Mutating a minibinder against a Bdellovibrionales L,D-TPase domain

The target is the L,D-TPase catalytic domain-containing protein from Bdellovibrionales bacterium RIFOXYC1_FULL_39_130.

Target sequence: MPELVEERSPNQKADLIFISKSTRQLFLMKNGEAFKEYRISLGLNPTGSKLYKGDFRTPEGLYTISAHEPNSDYHKALRISYPDKNDIKRANDLSKSPGGDIMIHGETNDPGILAKILEALGFENYEDISNDFIYRFNWTRGCIAVRNNEVEEIYNAVKDGTKIWIQP

Starting binder sequence: DELEEEYERADEKDNKMILKIYNELADALDDDDDDDDEDDEEKIVKIMKKLMKKYKNSDNPEWVKYVLIIVAGSFLGFDQ

Co-folded model of the target and the binder:
């Protein structure tokens, strides 16, 4: 686990994103030092690296940020270079698709669908559940999720090609 | 929050139950009935009621209820 140092400026750039799945942390790194840290949500299945589409696991390994997506259904997103050649081979050995579209992203732009379902099921606290509670847990299909202000910070701190290291 | 701490401490059996519940939701929504008269929200409510009834006698029914909510949110909110 990297030690967190003081951020040198509010616009400091990262040269590496480091993710610890076991502690649910994302670190922005510069020259081997972490200067920013975020609590993250992962895929529903926290055990092991993603093997194929639909396993609800977040990938592990070394990837790159392949795109900035300013118009995401989840506020903003950074695309991760999953699957690589090894990911594809491993999924094919299982006769499965490796999947794709693994991103760092924010909150859903439309929490109203979940809120409406919860209201119909009789939950009195349905707005709090849909707007806050769910984001405290691993809720994705394999993406790495943060809150909207946090994805803004990460989005602005890295460029395409920045390495991302996802460890268990 | 005690529930978040319990979720983080979930053992392998609990993780398998989360995936089982997701697969049951996904299978129920993926039936070949292409009836467009029933919207997706109504389908999900019906399936959630069925699953809540199925698991009402579990060891920790409040925990299972919140797992169902998280799974439904994941299904509705996934970016794929």
């Amino acid at each position: 686990m990297p030690e967190l140092v003081e951020e040198r400026s509010p616009n400091q750039k990262a040269d590496l994103i480091f993710i610890s799945k076991s502690t649910r942390q994302l670190f922005l790194m510069k020259n081997g030092e972490a200067f920013k840290e975020y609590r993250i949500s992962l895929g529903l299945n926290p055990t092991g690296s993603k093997l194929y589409k639909g396993d609800f696991r977040t990938p592990e390994g070394l990837y790159t940020i392949s795109a900035h997506e300013p118009n995401s259904d989840y506020h903003k997103a950074l695309r991760i270079s999953y699957p690589d050649k090894n990911d594809i081979k491993r999924a094919n050995d299982l006769s499965k698709s490796p999947g794709g579209d693994i991103m760092i992203h924010g909150e859903t732009n439309d929490p109203g669908i979940l809120a409406k379902i919860l209201e119909a099921l009789g939950f009195e606290n349905y707005e709090d559940i849909s707007n806050d509670f769910i984001y405290r847990f691993n809720w994705t299909r394999g993406c790495i999720a943060v809150r909207n202000n946090e994805v803004e910070e990460i989005y602005n701190a890295v460029k395409d090609g920045t390495k991302i290291w996802i460890q268990p | 929050d005690e529930l978040e701490e319990e979720y983080e401490r979930a053992d392998e059996k609990d993780n398998k139950m989360i995936l089982k519940i997701y697969n049951e939701l996904a299978d129920a929504l993926d039936d070949d009935d292409d009836d467009d008269d029933e919207d997706d929200e109504e389908k999900i409510v019906k399936i959630m009621k069925k699953l809540m009834k199925k698991y009402k006698n579990s060891d920790n029914p409040e925990w299972v209820k919140y797992v169902l909510i998280i799974v439904a949110g994941s299904f509705l909110g996934f970016d794929q």

Nothing here is measured: all structures and binding effects are computational predictions.

Problem: Does N15V, in binder helix 2, do anything to predicted binding?

Solution: Yes, it strengthens it. Asn15 packs against target Pro46, whereas the nonpolar Val15 rests on neighbouring Asn45. This small shift does not clearly explain the gain. The mutant becomes the parent sequence.

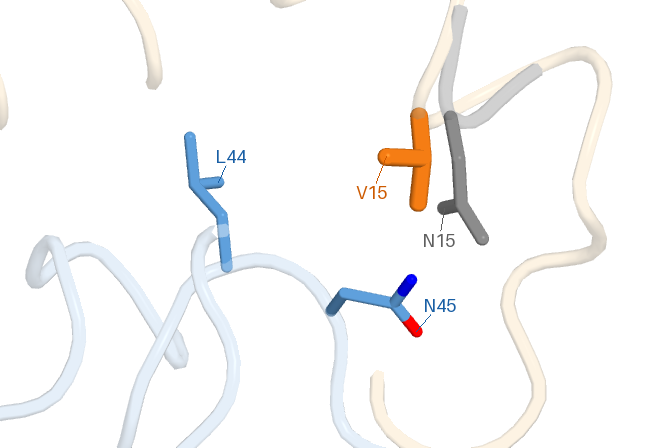
N15V near target Leu44 and Asn45, with the old binder overlaid on the new pose, the old side chain gray, the new one orange and target residues blue. Throughout, dashed lines are the polar contacts of just the one model drawn; the text follows the consensus of the predictions, so the two can differ.

Problem: Is the E4Q+G77L mutant predicted to bind more poorly than the parent sequence?

Solution: No, it is a far better binder in the model. In helix 1, position 4 trades a salt bridge with target Arg39 for packing on target Arg136 and a hydrogen bond to its backbone. In helix 4, Leu77 keeps glycine's backbone hydrogen bond to target Tyr74 and adds packing against Thr108, Phe133 and Trp139. Filling that largely hydrophobic space plausibly helps, though the two effects cannot be separated. Both mutations are carried forward.

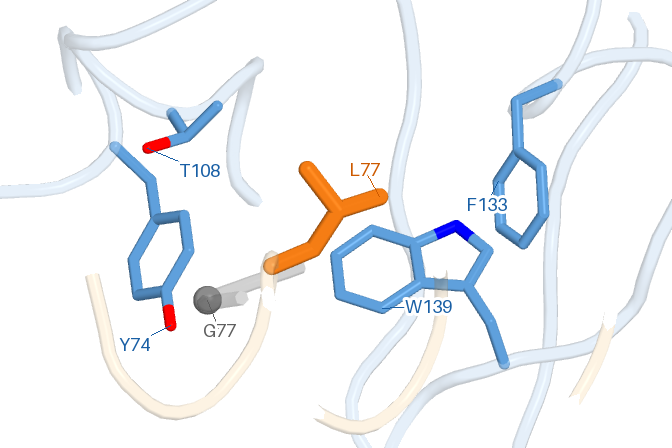
G77L among target Tyr74, Thr108, Phe133 and Trp139.

Problem: Does L77E sacrifice predicted binding strength?

Solution: Yes, a great deal. Glu77 leaves target Thr108 and Phe133, lying instead against Tyr74, Trp139 and Thr140 and hydrogen bonding to the Arg141 backbone. These polar contacts apparently cannot repay the lost hydrophobic packing, and Leu77 stays.

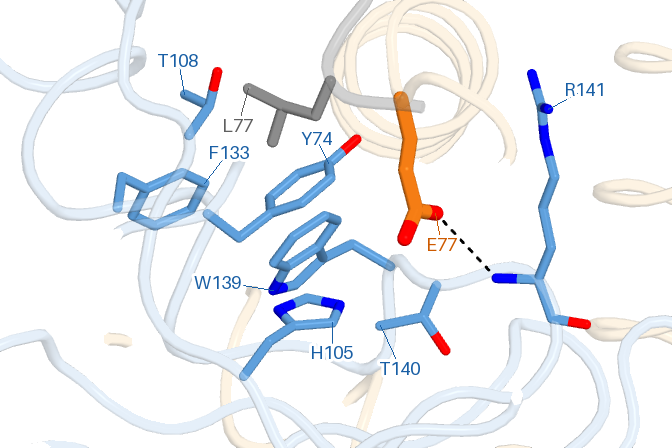
L77E with target Tyr74, Thr108, Phe133, Trp139, Thr140 and Arg141.

Problem: Is the interaction likely to be reinforced by Y7V, in helix 1?

Solution: No, it is likely undermined. Tyr7 packs on target Phe137 and hydrogen bonds to the Asn138 backbone. Valine, shorter and without a hydroxyl, makes no lasting contact, and binder Gln4 also lets go of target Arg136. Tyr7 is retained.

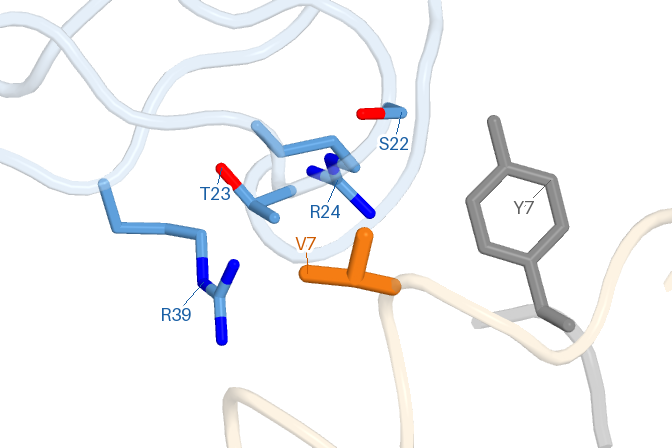
Y7V with target Ser22, Thr23, Arg24 and Arg39, the old binder overlaid on the new pose.

Problem: Is the E41L+Q80V mutant expected to keep, gain or lose binding?

Solution: It is likely to lose much of it. In helix 3, Leu41 still packs on target Ile113, Lys116 and Ile117, but gives up the salt bridge to Lys116. Escaping the like charge of target Asp110 seems not to compensate. At the binder's tail, Gln80 rests on target Thr108, while Val80 only grazes Arg141. Either change could be responsible, and neither is kept.

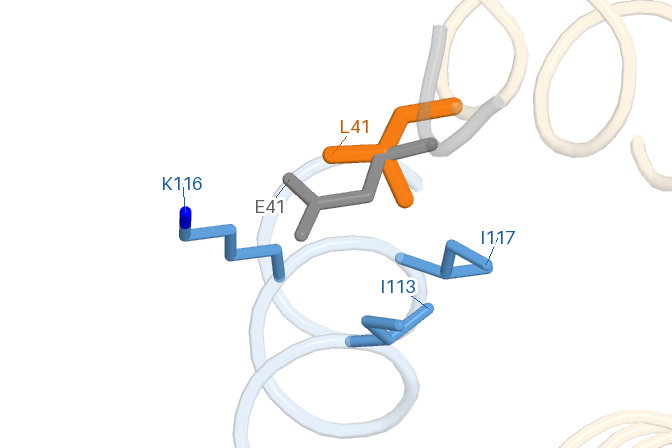
E41L beside target Ile113, Lys116 and Ile117.

Problem: Does G73M, in helix 4, change predicted binding at all?

Solution: Yes, it weakens it greatly. Gly73 only brushes target Leu114 and Phe133. Met73 packs on both and on Trp139, but the binder shifts, and its helix 1 loses contacts with target Arg136 and Arg24. There is probably too little room for a long side chain, so Gly73 stays.

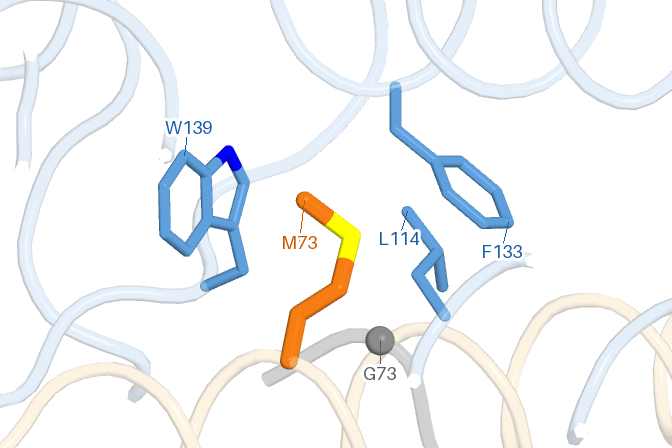
G73M against target Leu114, Phe133 and Trp139.

Problem: Is Y22L+L77F expected to make a poorer binder than the parent sequence?

Solution: Yes, a far poorer one, with no reliable binding arrangement from which to read new contacts. In the parent sequence, Tyr22 of helix 2 packs on target Leu44 and Phe56 and hydrogen bonds to Arg141, a bond leucine cannot make. Phenylalanine might also crowd the space Leu77 fills. The cause is uncertain, and both mutations are dropped.

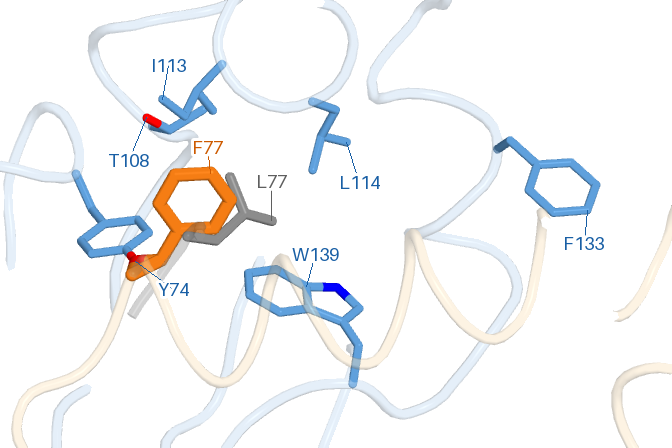
L77F near target Tyr74, Thr108, Phe133 and Trp139.

Problem: Does S74A+F78G, in helix 4, cost predicted binding strength?

Solution: No, strength improves. Ala74 gives up serine's hydrogen bond to the target Trp139 backbone, keeps packing on that residue and adds Leu44. Gly78 loses phenylalanine's packing on target Arg141 and its backbone bond to Tyr74, only skimming Tyr74 and Trp139. Smaller residues may seat the helix more comfortably, but the contacts alone do not explain the gain. The pair joins the parent sequence.

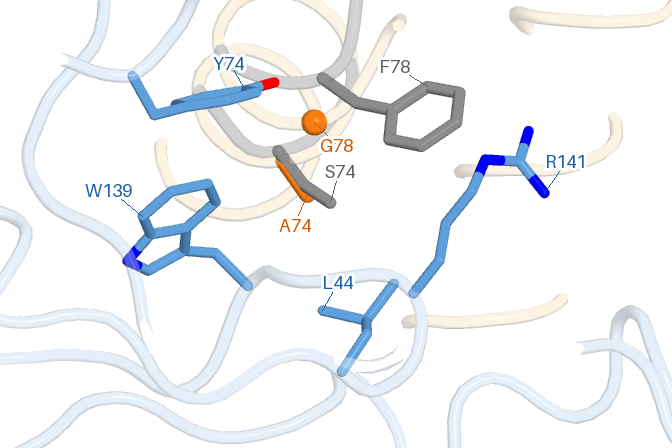
S74A+F78G with target Leu44, Tyr74, Trp139 and Arg141.

Problem: Is V45I+I70N likely to reinforce the interaction?

Solution: No, it likely undermines it. Ile45, in helix 3, touches the same target Ile117 and Ala120 as valine. Asn70, in helix 4, still meets target Phe137 but offers a polar amide to a hydrophobic ring. Binder Asp1 and Gln4 both lose target Arg136. The parent sequence stands.

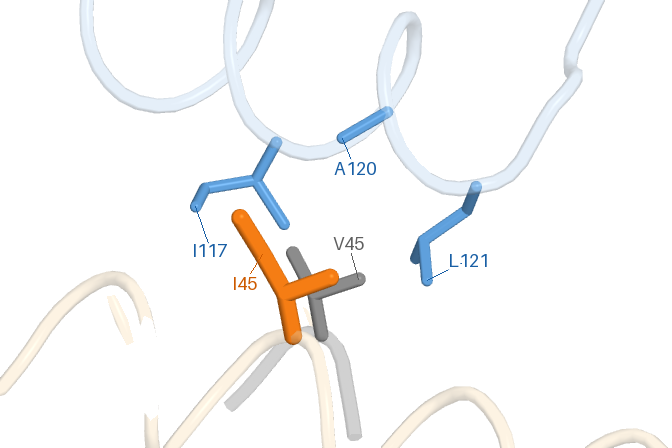
V45I beside target Ile117, Ala120 and Leu121.

Problem: Should I70N alone be expected to keep, gain or lose binding?

Solution: It is likely to lose heavily. Asn70 again replaces isoleucine against target Phe137, and the same Arg136 contacts disappear. This suggests that I70N drives the previous loss, and that the site prefers a nonpolar residue. The contacts do not show why the double mutant suffers less. Ile70 stays.

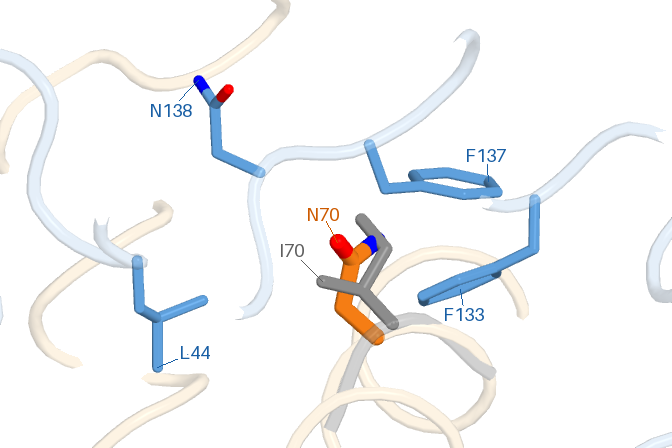
I70N with target Leu44, Phe133, Phe137 and Asn138.

Problem: Does G73M+F75Y, in helix 4, do anything to predicted binding?

Solution: Yes, it weakens it sharply. Met73 again presses on target Leu114, Phe133 and Trp139, while binder Leu77 loses Phe133. Phe75 has no persistent target contact, and Tyr75 merely grazes target Arg141. Given its earlier result alone, methionine is the likelier cause. Neither mutation is kept.

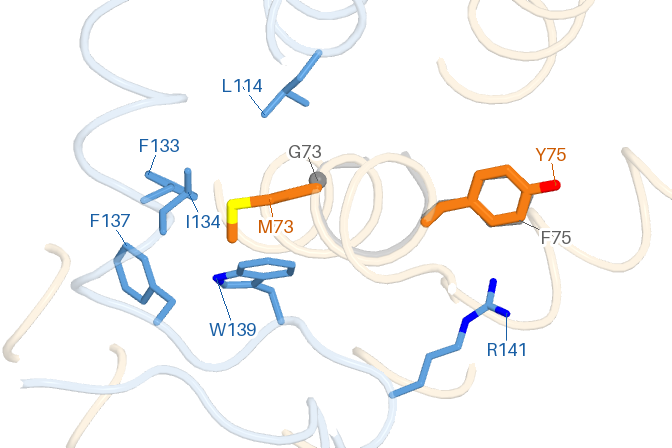
G73M+F75Y with target Leu114, Phe133, Trp139 and Arg141.

Problem: Is the Y22F mutant a poorer predicted binder than the parent sequence?

Solution: Yes, it is poorer. Phe22 keeps target Phe56 but loses Leu44 and the hydrogen bond to Arg141. Only a hydroxyl is removed, so that group probably both bonds and positions the ring. Tyr22 is retained.

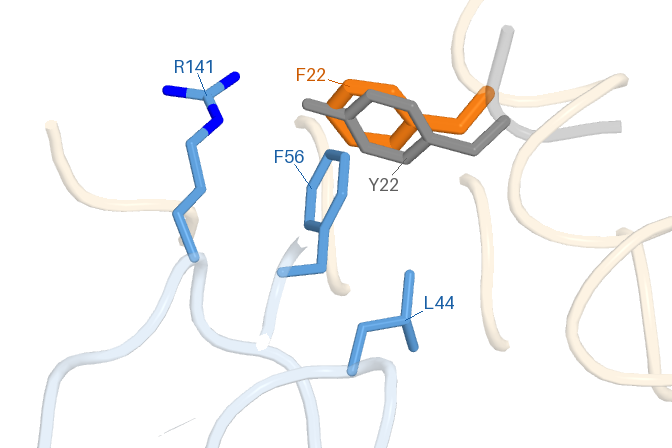
Y22F with target Leu44, Phe56 and Arg141.

Problem: Does I69T+L77E, in helix 4, sacrifice predicted strength?

Solution: Yes, much of it. The smaller, more polar Thr69 keeps target Leu118 but exchanges Phe123 and Ile129 for Phe133. Glu77 again abandons target Thr108 and Phe133, now hydrogen bonding to His105 and the Arg141 backbone, and the binder shifts. L77E is already costly alone, so the share of I69T is unknown. Both are dropped.

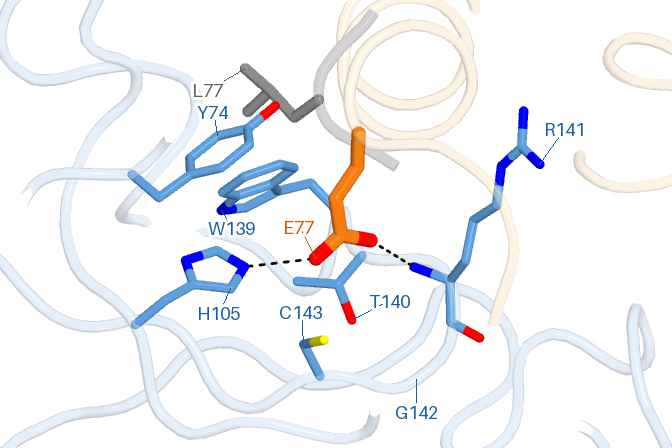
L77E with target Tyr74, His105, Trp139 and Arg141, the old binder overlaid on the new pose.

Problem: Is the interaction likely to be reinforced by Q4V+Y22F?

Solution: No, it is likely weakened. Val4 loses glutamine's packing and backbone hydrogen bond at target Arg136, and binder Tyr66 loses its bond to that arginine too. Phe22 again keeps only target Phe56. Since Y22F alone also weakens predicted binding, the cost of Q4V is unclear. The parent sequence is unchanged.

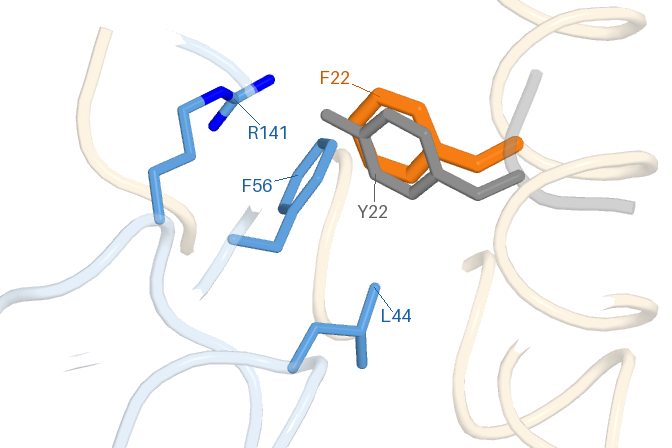
Y22F beside target Leu44, Phe56 and Arg141.

Problem: Is the Y22F+G73M mutant expected to keep, gain or lose binding?

Solution: A large loss is likely. Phe22 holds target Leu44 and Phe56 this time but lacks the Arg141 bond. Met73 packs only on target Trp139, the binder moves, and its Asp1 and Gln4 release target Arg136. Each mutation is unfavorable alone, and neither is carried forward.

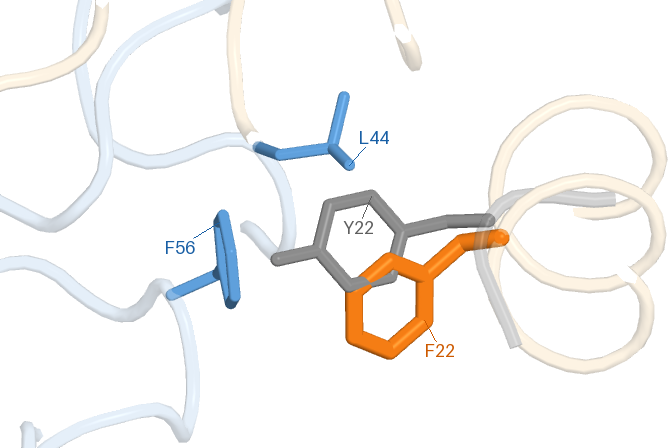
Y22F with target Leu44 and Phe56, the old binder overlaid on the new pose.

Problem: Does Q4L+Q80S affect predicted binding at all?

Solution: Yes, it weakens it greatly. Leu4 packs on target Arg136 but cannot make glutamine's hydrogen bond, and binder Glu8 loses its salt bridge to target Arg24. Gln80 has no stable contact in this parent sequence, and Ser80 only brushes target Arg141. The contacts point toward position 4, without proving it. Both mutations are dropped.

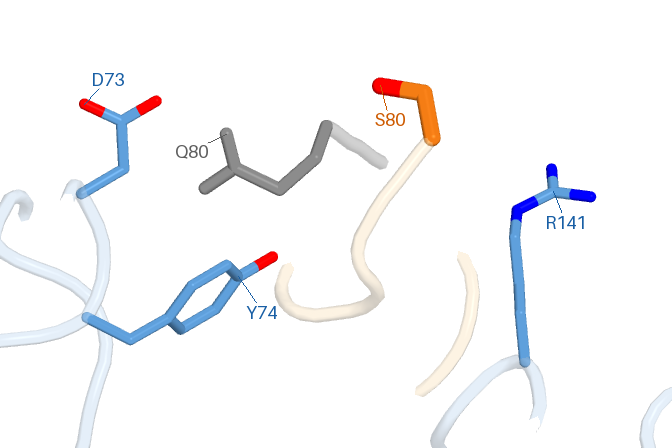
Q80S near target Asp73, Tyr74 and Arg141.

Problem: Is G73E+L77Y predicted to give a poorer binder than the parent sequence?

Solution: Yes, far poorer. Glu73 puts a charge against hydrophobic target Leu114, Ile134 and Trp139. Tyr77 leaves target Phe133, reaches Ile113 and hydrogen bonds to the Asp110 and Leu114 backbones. Binder Glu41 meanwhile stops packing on target Lys116 and Ile117. Crowding or a buried charge may outweigh the new contacts, and neither mutation is kept.

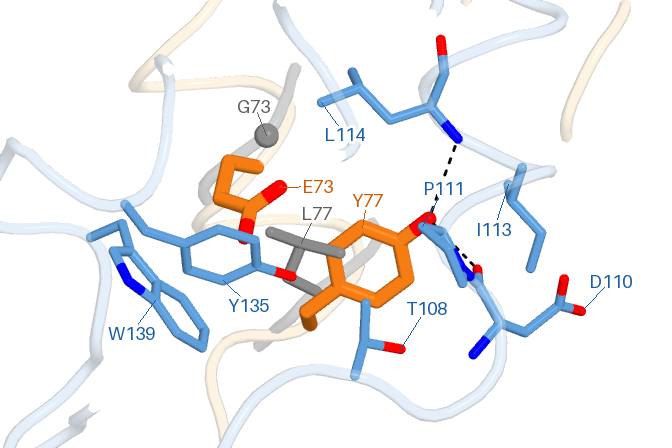
G73E+L77Y among target Thr108, Asp110, Ile113, Leu114 and Trp139.

Problem: Does E41N+I70L give up predicted binding strength?

Solution: Yes, a great deal. The shorter, neutral Asn41 loses target Ile113 and Lys116, salt bridge included, keeping only Ile117. Leu70 adds target Leu44 and Phe133 to Phe137, but helix 1 loses contacts with target Arg136 and Arg24. The effects cannot be separated, and the parent sequence stands.

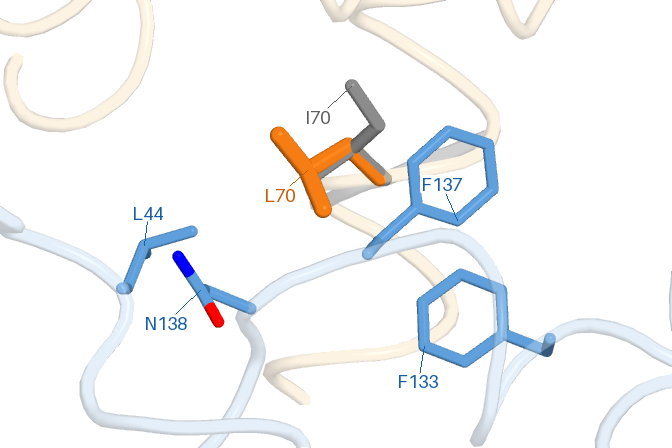
I70L with target Leu44, Phe133, Phe137 and Asn138.

The best design carries E4Q+N15V+S74A+G77L+F78G. It is predicted to bind far better than the starting binder, with a confidently modelled interface.

Final binder sequence: DELQEEYERADEKDVKMILKIYNELADALDDDDDDDDEDDEEKIVKIMKKLMKKYKNSDNPEWVKYVLIIVAGAFLLGDQ

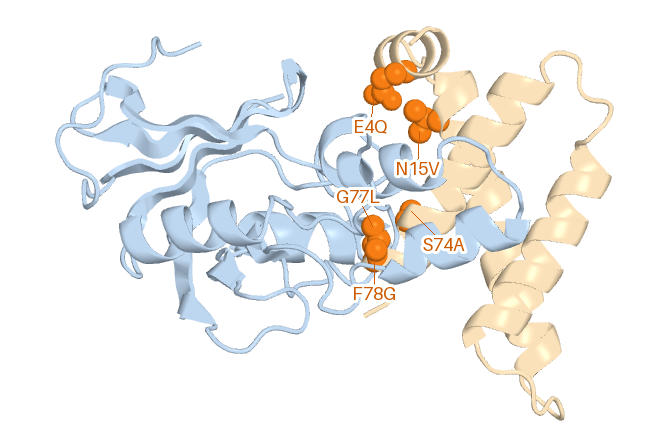
The final complex, with the target pale blue, the binder pale orange and side chains that differ from the start as orange spheres.

The predictions favor a closely fitted, hydrophobic helix 4. Binder Leu77 lies against target Thr108, Phe133 and Trp139, Ile70 against Phe137, and Ile69 against Leu118, Phe123 and Ile129. Around them, small residues suit: glycine at 73, and alanine at 74 paired with glycine at 78. Nonpolar Val15, Ile18 and Leu19 cover the target's Leu44 to Pro46 loop, while binder Val45, Met48 and Met52 cover the surface from target Ile117 to Phe123.

Elsewhere, the predictions favor side chains that both pack and make a polar bond: binder Tyr7 at target Phe137 and Asn138, and Tyr22 at Leu44, Phe56 and Arg141. Binder Gln4 at target Arg136 and Glu41 at Lys116 appear to do likewise, though they are tested only in pairs. The predictions disfavor bulk at binder position 73, glutamate at 77, asparagine at 70 and replacing either of those tyrosines. Aromatic rings at 77 also fare badly in the pairs tried. Extra contacts at one position are a poor guide when the binder shifts or loses its hold elsewhere.